Target, a bacteriocin-protection protein of the YdeI or OmpD-associated family (possibly a single domain): MEEKSFRFTAPLEVIRGTLKSTVIFVPEAILEKLPKGRIRTEGTMNGTPFALAIQYKKDRSRYLVVGSILRRAAKLKEGDRVQVIFRLTDPNKLVIPEELEAVLAQDAEAAEIWNTFTQGYQRSLVYYITSVKNIDSRIKRAFEIVEKSKMRALSGQKAKTKKEKE

Starting design, a 67-residue minibinder: MSELVKEVIKILNSGKLTLSKYKKFRHLQKKMSREEFYEAFVEGSKSLPESIAEVIFYFFFKAYERQ

In silico complex, binder last:
Amino acid sequence: MEEKSFRFTAPLEVIRGTLKSTVIFVPEAILEKLPKGRIRTEGTMNGTPFALAIQYKKDRSRYLVVGSILRRAAKLKEGDRVQVIFRLTDPNKLVIPEELEAVLAQDAEAAEIWNTFTQGYQRSLVYYITSVKNIDSRIKRAFEIVEKSKMRALSGQKAKTKKEKE
Amino acid sequence: MSELVKEVIKILNSGKLTLSKYKKFRHLQKKMSREEFYEAFVEGSKSLPESIAEVIFYFFFKAYERQ
Repeated sequence: MEEKSFRFTAPLEVIRGTLKSTVIFVPEAILEKLPKGRIRTEGTMNGTPFALAIQYKKDRSRYLVVGSILRRAAKLKEGDRVQVIFRLTDPNKLVIPEELEAVLAQDAEAAEIWNTFTQGYQRSLVYYITSVKNIDSRIKRAFEIVEKSKMRALSGQKAKTKKEKE
Repeated sequence: MSELVKEVIKILNSGKLTLSKYKKFRHLQKKMSREEFYEAFVEGSKSLPESIAEVIFYFFFKAYERQ
């Protein structure tokens, strides 16, 4: 796979459907270079890191949803022109960090619970670990996730657990 | 065997690694030479299943080497 980087500048806009959303539309010139299908991205918005899926509407427009946490971290407001730099990531591959792998390997109960989470939830938990660089902090976050999962104390845990067919 | 070494072995033999135990090991690590900590780990892990001992070894020697 080529490690190609994409770059564009576009305004932060508001779209209104069921709820108000702040988004950045991906320009047509960039879209022409992208593969068809599900697209996940990693990059920066004005230097602030993000990991997002490209969303689409029925009119074929494509956009990135800029949630309130990312908007505040990047100091963005409606109408700002935002420099976006990103690469494509494999939408079907989740790389479990070594720290989390190790904690799960010695704890069968936690491994069983981990496997009941949706992929989207697993991805958010992985990001919680990988968003820091310090090894000790990553290990502590891995333990935190596992221990809270066993107590059913992770935020949104029940809603993000796959329903079993038995 | 030193009292610090005995404490490491006691914690290793008390079951699986938890956040609380990880923090205690880090604290003890700061009070011991690398050689003393390695000896305590080797001795304390003799009674652990090999797969668990390998995971604990990874945590304390890989993480220790990266800092």

The site is mostly helical. The target's Ala102, Ile135, Ile139 and Phe143 offer nonpolar surface, among the polar side chains of Glu98, Gln106, Asp107, Asp136, Lys140, Glu147 and Lys150. None of these binders has been made or assayed, and all structures and outcomes are predictions.

In a loop of the binder, Lys16 forms a salt bridge with the target's Asp107, while Leu17 touches Phe143 and makes a backbone hydrogen bond to Gln106. From binder helix 2, Leu19 and Tyr22 lie against the target's Lys140 and Phe143, and Arg26 pairs with Asp136. Binder helix 4 sets Ile52, Val55, Tyr58 and Phe59 along the target's Glu98 to Gln106 stretch. This design is the first running best, and every mutation below is in the binder.

Step 1, K16A, is predicted to destabilize the complex severely. Lys16 pairs with the target's Asp107, although it also sits near the like charge of Lys150. Alanine has neither the charge nor the reach for that pairing, which may be the cost, but the variant has no reliable pose from which to read new contacts.

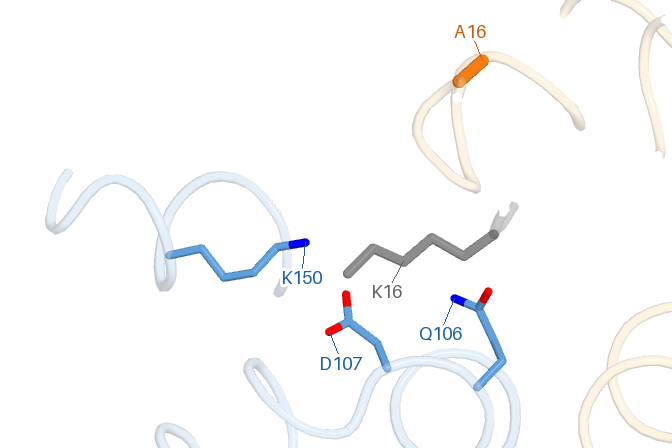
K16A laid onto the earlier design's pose near target Gln106, Asp107 and Lys150, with the old side chain gray, the new one orange and target residues blue. Throughout, dashed lines are the polar contacts of just the one model drawn; the discussion ignores those that don't recur across predictions.

With L19V+Y22M, step 2 is expected to give a much weaker binder. Both original helix 2 residues cover the target's Lys140 and Phe143, and Tyr22 also touches Ile139 and hydrogen bonds to Asp136. The variant cannot be placed with confidence. Valine is shorter and methionine lacks the ring and hydroxyl, so either could be responsible.

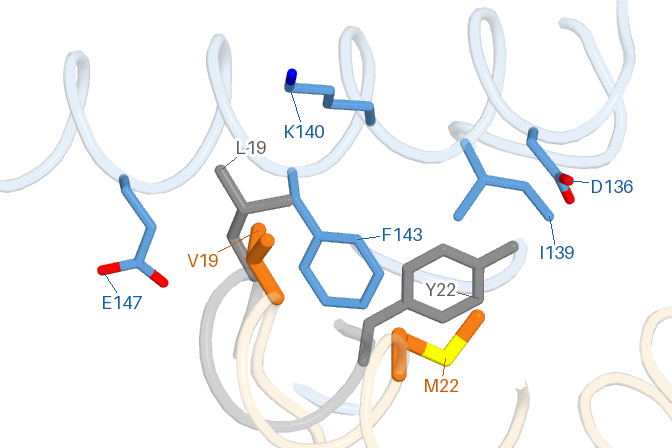
L19V+Y22M with target Asp136, Ile139, Lys140, Phe143 and Glu147.

Step 3 introduces L19H+F59I, and the prediction is a less stable complex. Phe59 spans the target's Ala102, Val103, Ile139 and Phe143, whereas Ile59 reaches only Ala102. His19 stays against Lys140 and Phe143 but loses the backbone hydrogen bond to Glu147, and the binder's Tyr22 comes off Lys140. Thinner nonpolar packing is a plausible cause, though the two mutations cannot be separated.

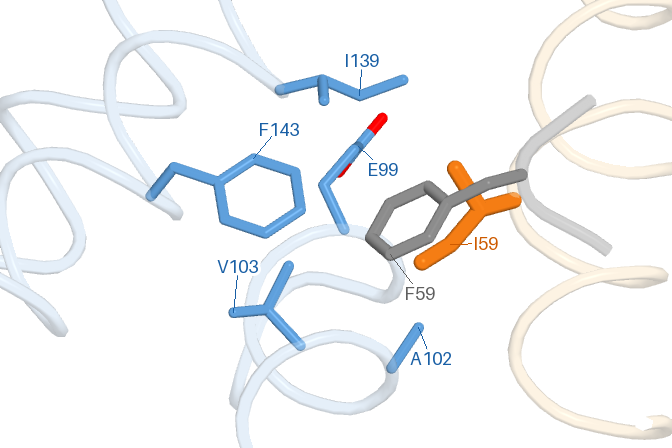
F59I among target Ala102, Val103, Ile139 and Phe143.

A weaker binder is expected from step 4, K62F+R66N. Arg66, near the binder's C terminus, forms a salt bridge with the target's Glu98 and leans on Ile135; asparagine does neither. Position 62 in helix 4 has no lasting target contact as lysine or phenylalanine. The visible loss is at 66, but an indirect effect from 62 is also possible.

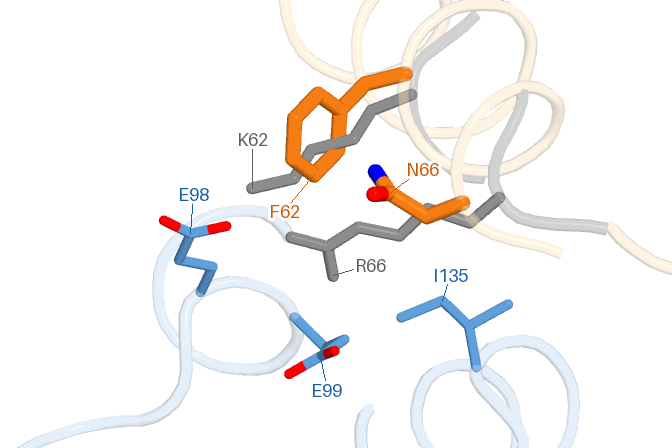
K62F+R66N with target Glu98, Glu99 and Ile135.

In step 5, K16I+K62Y leaves predicted stability about where it is. Ile16 gives up the salt bridge but rests against the target's Gln106 and Asp107, with no positive charge beside Lys150. Tyr62 does not engage the target. In this combination, packing may substitute for charge pairing at 16. The starting design remains the running best.

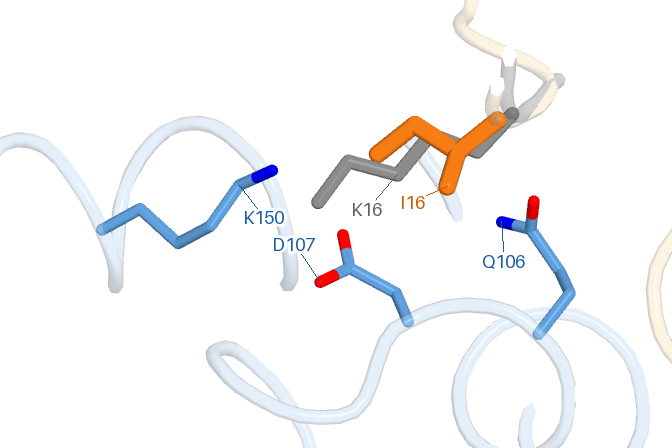
K16I near target Gln106, Asp107 and Lys150, with the old binder laid onto the new pose.

Step 6, L4E+R66N, is expected to bind about as well as the running best. Position 4 in helix 1 is off the interface before and after. Asn66 again drops the contacts with the target's Glu98 and Ile135. This suggests that they are dispensable, and that the setback in step 4 owes something to K62F.

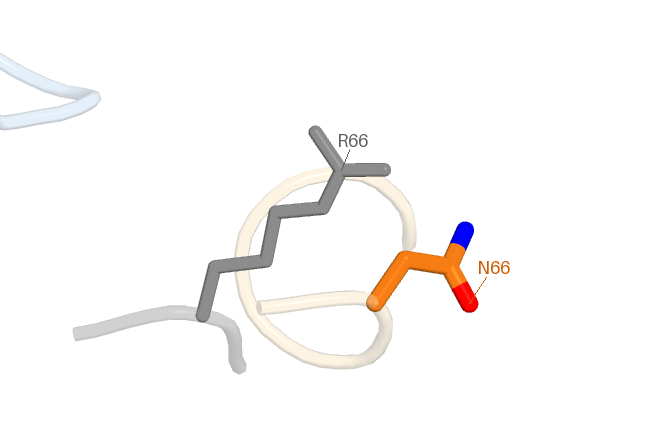
R66N with the old binder laid onto the new pose and no target residue near enough to draw.

K21Q+Y58S, step 7, is predicted to destabilize the complex. Tyr58 lies across the target's Glu98 and Ala102 and hydrogen bonds to Glu98, and the small serine keeps none of this. The binder's Ala63 picks up a contact with Ile135, while position 21 in helix 2 stays out of contact. Lost coverage at 58 seems the likelier cause.

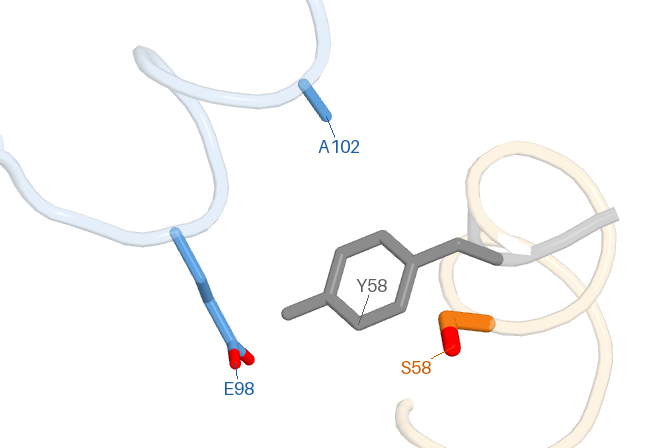
Y58S beside target Glu98 and Ala102.

Step 8 pairs K16H+L17G, and the expected result is a far weaker binder. The original loop holds the target's Asp107, Gln106 and Phe143; the mutated design yields no trustworthy pose. Glycine removes the side chain that meets Phe143 and adds backbone freedom, which could loosen the loop, although histidine's share is not isolated.

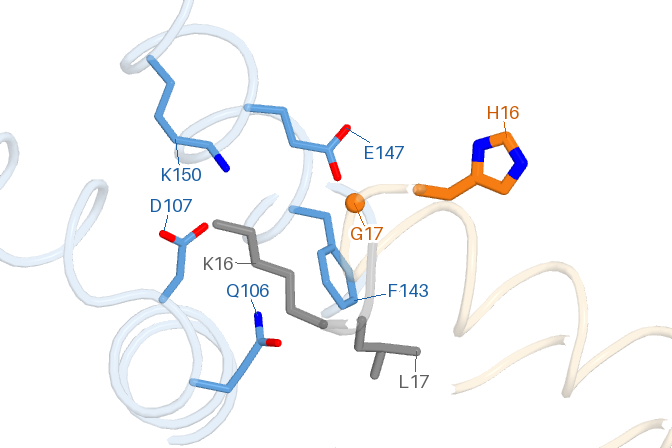
K16H+L17G laid onto the earlier design's pose, with target Gln106, Asp107, Phe143, Glu147 and Lys150.

Little change in stability is predicted for step 9, E39N+Y58L. Leu58 still touches the target's Glu98, without the hydrogen bond or the Ala102 contact. Position 39 in helix 3 lies outside the interface. Set beside the serine of step 7, this suggests that bulk at 58 matters more than the hydroxyl. Neither mutation is kept.

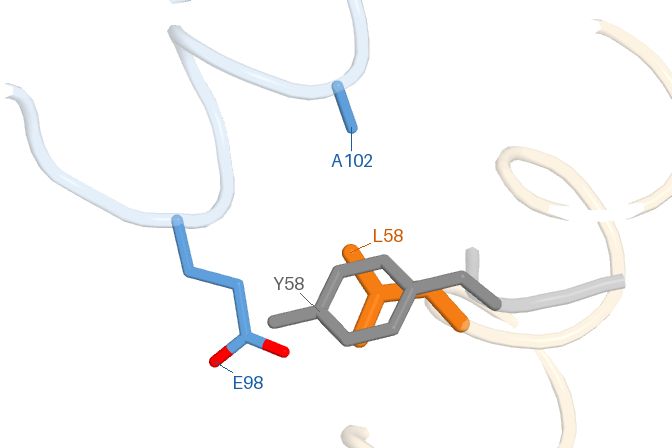
Y58L beside target Glu98 and Ala102.

Step 10 makes K62I+R66V, which is predicted to destabilize the complex. Val66 loses arginine's hold on the target's Glu98 and Ile135, and Ile62 adds no contact. The same loss is tolerated in step 6, so contacts alone do not explain this. Two beta-branched residues might unsettle the end of helix 4.

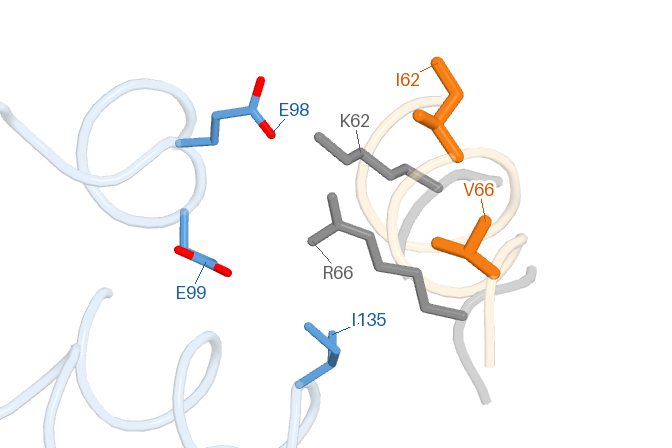
K62I+R66V with target Glu98, Glu99 and Ile135.

With H27K+F59L, step 11 is expected to give a stronger binder. Leu59 lets go of the target's Val103 but retains Ala102, Ile139 and Phe143, the latter two of which isoleucine misses in step 3. Leucine may fit this nonpolar patch while sitting comfortably in a helix. Position 27 in helix 2 has no steady contact either way, yet its contribution cannot be excluded. Both mutations enter the running best.

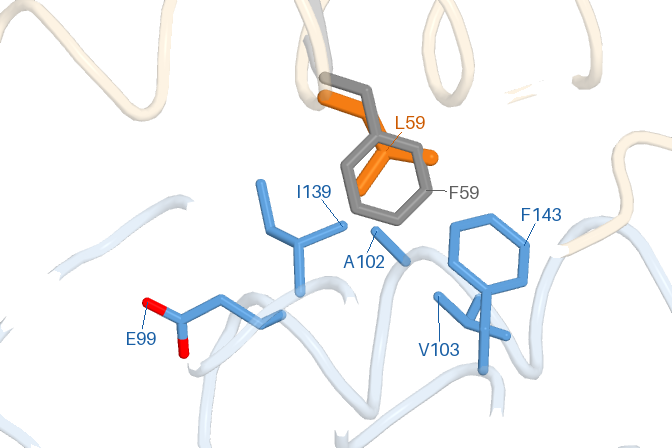
F59L among target Ala102, Val103, Ile139 and Phe143.

Step 12, K16H+V55I, is predicted to leave stability essentially unchanged. His16 trades the salt bridge for hydrogen bonds to the target's Asp107 and Lys150 and lies against Gln106 and Asp107. Ile55 adds Ala105 to valine's contacts with Ala102 and Gln106, while the binder's Leu59 slips off Phe143. Gains and losses may cancel, and the pair is not carried forward.

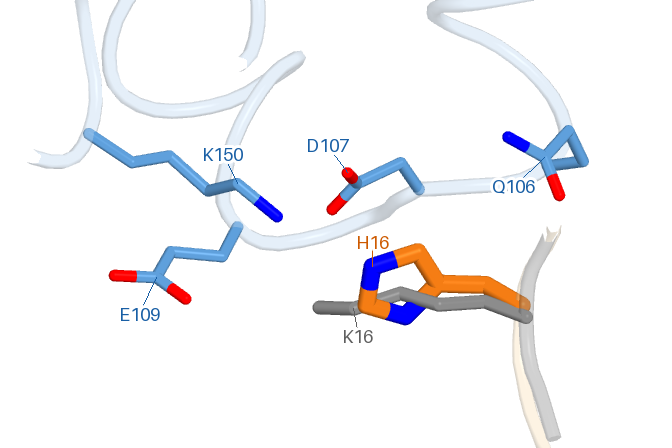
K16H with target Gln106, Asp107, Glu109 and Lys150.

K16M alone, in step 13, is expected to make a much weaker binder. Methionine is about as long as lysine but cannot form its salt bridge to the target's Asp107, and no dependable pose emerges. Charge cannot be the whole explanation, since designs with isoleucine or histidine here can hold level. The contacts do not show why methionine differs.

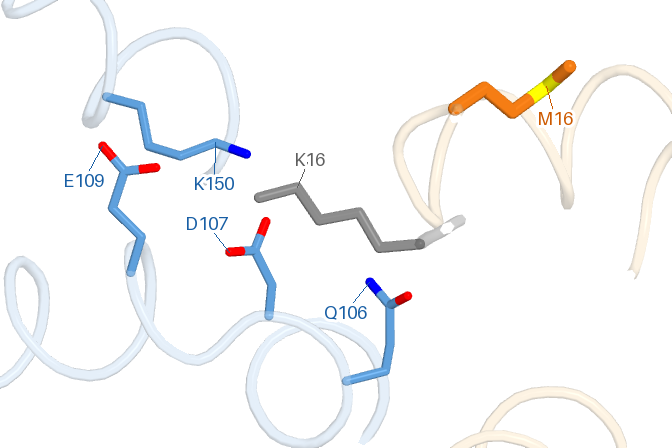
K16M laid onto the earlier design's pose, with target Gln106, Asp107, Glu109 and Lys150.

Step 14, I56F, is predicted to stabilize the complex. Ile56 in helix 4 has no steady target contact, whereas the larger phenylalanine reaches Gln106. Farther along that helix, the binder's Tyr64 gains contact with the target's Asp136 and Ile139, including a hydrogen bond to Asp136, while Leu59 loses Phe143. The gain belongs to this single mutation, perhaps acting partly by reseating the helix. The running best now carries H27K+I56F+F59L.

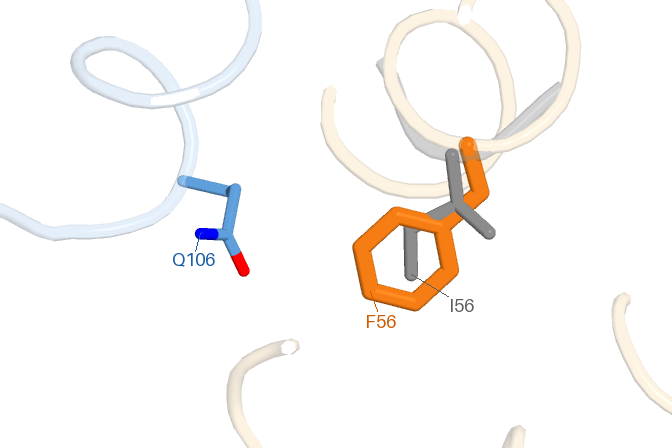
I56F beside target Gln106.

For step 15, K23E+R66N, binding is expected to stay about the same. Lys23 in helix 2 rests against the target's Lys140, but Glu23 only grazes it, so the opposite charge yields no salt bridge. Asn66 gives up the pairing with Glu98, again at no evident net cost. The running best stands.

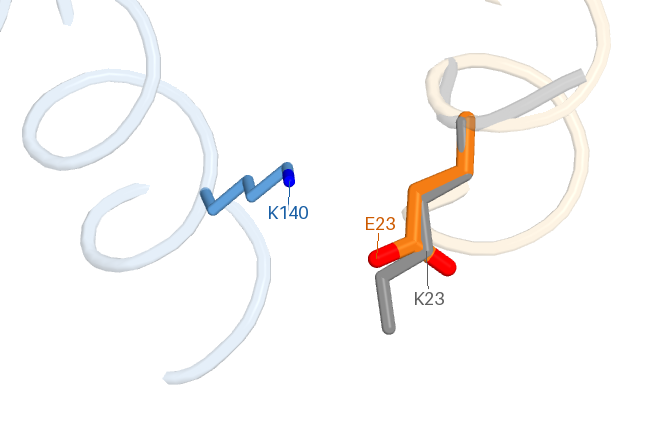
K23E beside target Lys140.

A less stable complex is predicted for step 16, L17F+Y22I. Phe17 keeps the backbone hydrogen bond to the target's Gln106 but leaves Phe143. Ile22 retains Ile139 and Phe143 while losing Lys140 and the hydrogen bond to Asp136. The binder shifts, and its Lys16 now leans on Gln106 instead of Asp107, its Leu19 loses the bond to Glu147, and its Lys23 leaves Lys140. A new salt bridge from binder Lys30 to Asp136 and a contact from Phe56 to Ala102 apparently do not compensate.

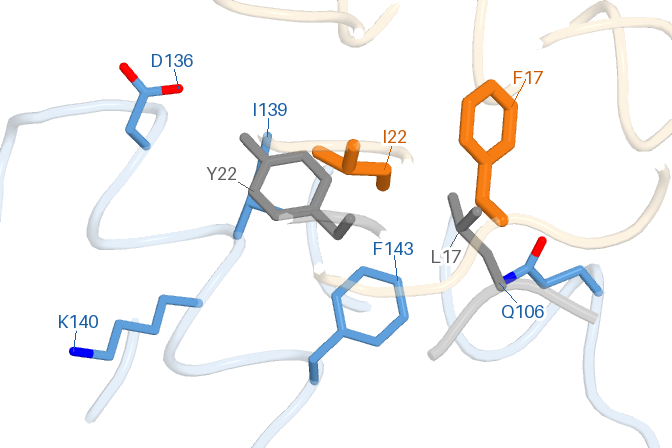
L17F+Y22I with target Gln106, Asp136, Ile139, Lys140 and Phe143.

Step 17 introduces S45T+Y64A and is expected to yield a weaker binder. In the running best, Tyr64 covers the target's Ile135, Asp136 and Ile139 and hydrogen bonds to Asp136. Alanine loses all of this, and the binder's Lys23 also parts from Lys140. Position 45 in helix 3 is off the interface in both forms, so the missing tyrosine is the more probable cause.

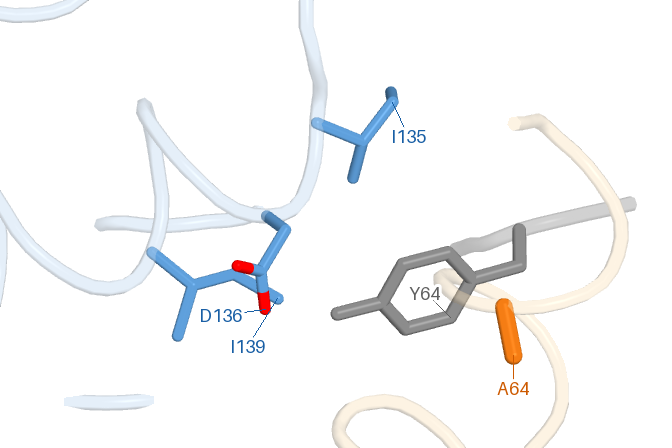
Y64A with target Ile135, Asp136 and Ile139.

F25V+R66N, step 18, is predicted to stabilize the complex. Position 25 in helix 2 has no steady target contact before or after. Asn66 loses the salt bridge to the target's Glu98, and the binder's Tyr58 loses its hydrogen bond to the same residue, so the contacts do not explain the gain. R66N brings no improvement in its other pairings, which hints at an effect of Val25 on the binder's own packing, though no variant isolates it. Both mutations are kept.

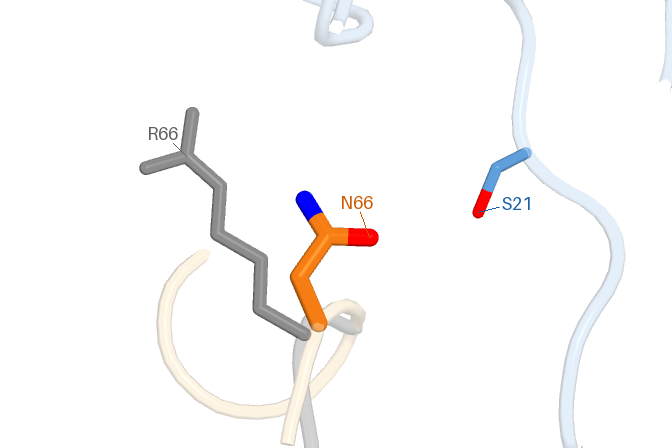
R66N with target Ser21, the old binder laid onto the new pose.

The overall best carries F25V+H27K+I56F+F59L+R66N and is expected to be a much stronger binder than the starting design, with a confidently modelled interface in which Leu59 again touches the target's Phe143.

Final design: MSELVKEVIKILNSGKLTLSKYKKVRKLQKKMSREEFYEAFVEGSKSLPESIAEVFFYLFFKAYENQ

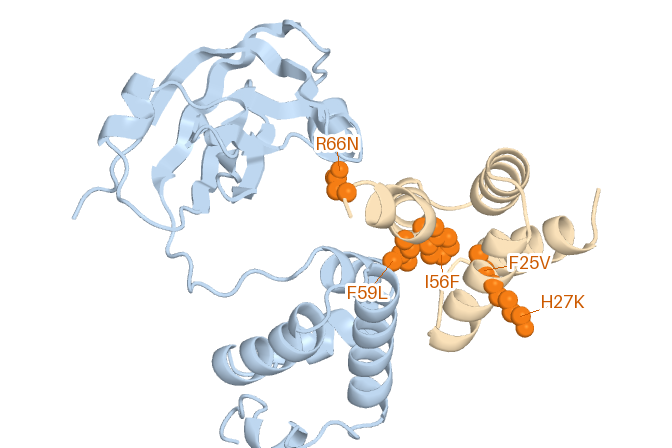
The whole final complex, with the target pale blue, the binder pale orange and side chains that differ from the start as orange spheres.

The predictions favor a binder that covers the target's Ala102, Ile139 and Phe143 with well-fitted nonpolar side chains and meets the neighboring acids with polar groups. Leucines at binder positions 17, 19 and 59 gather around Phe143. Tyrosines at 22 and 64 do both jobs, laying against Ile139 while hydrogen bonding to Asp136, which also pairs with the binder's Arg26. Phenylalanine at 56, against the target's Gln106, is the one improvement isolated by a single mutation. Position 58 appears to need bulk against Glu98, with tyrosine or leucine serving. At 16, lysine opposite Asp107 is the best-supported choice, while isoleucine and histidine are tolerated in particular pairings.

The predictions disfavor alanine or methionine at 16 and, with the caution due to paired mutations, glycine at 17, replacement of the leucines at 17 and 19 or of Tyr22, isoleucine at 59, and small residues at 58 or 64. Phenylalanine and isoleucine at 62 also appear only in designs predicted to be weaker. A salt bridge or hydrogen bond to the target's Glu98 seems optional, so what the predictions favor most is close packing on the nonpolar patch, with partners kept for Asp136 and Asp107.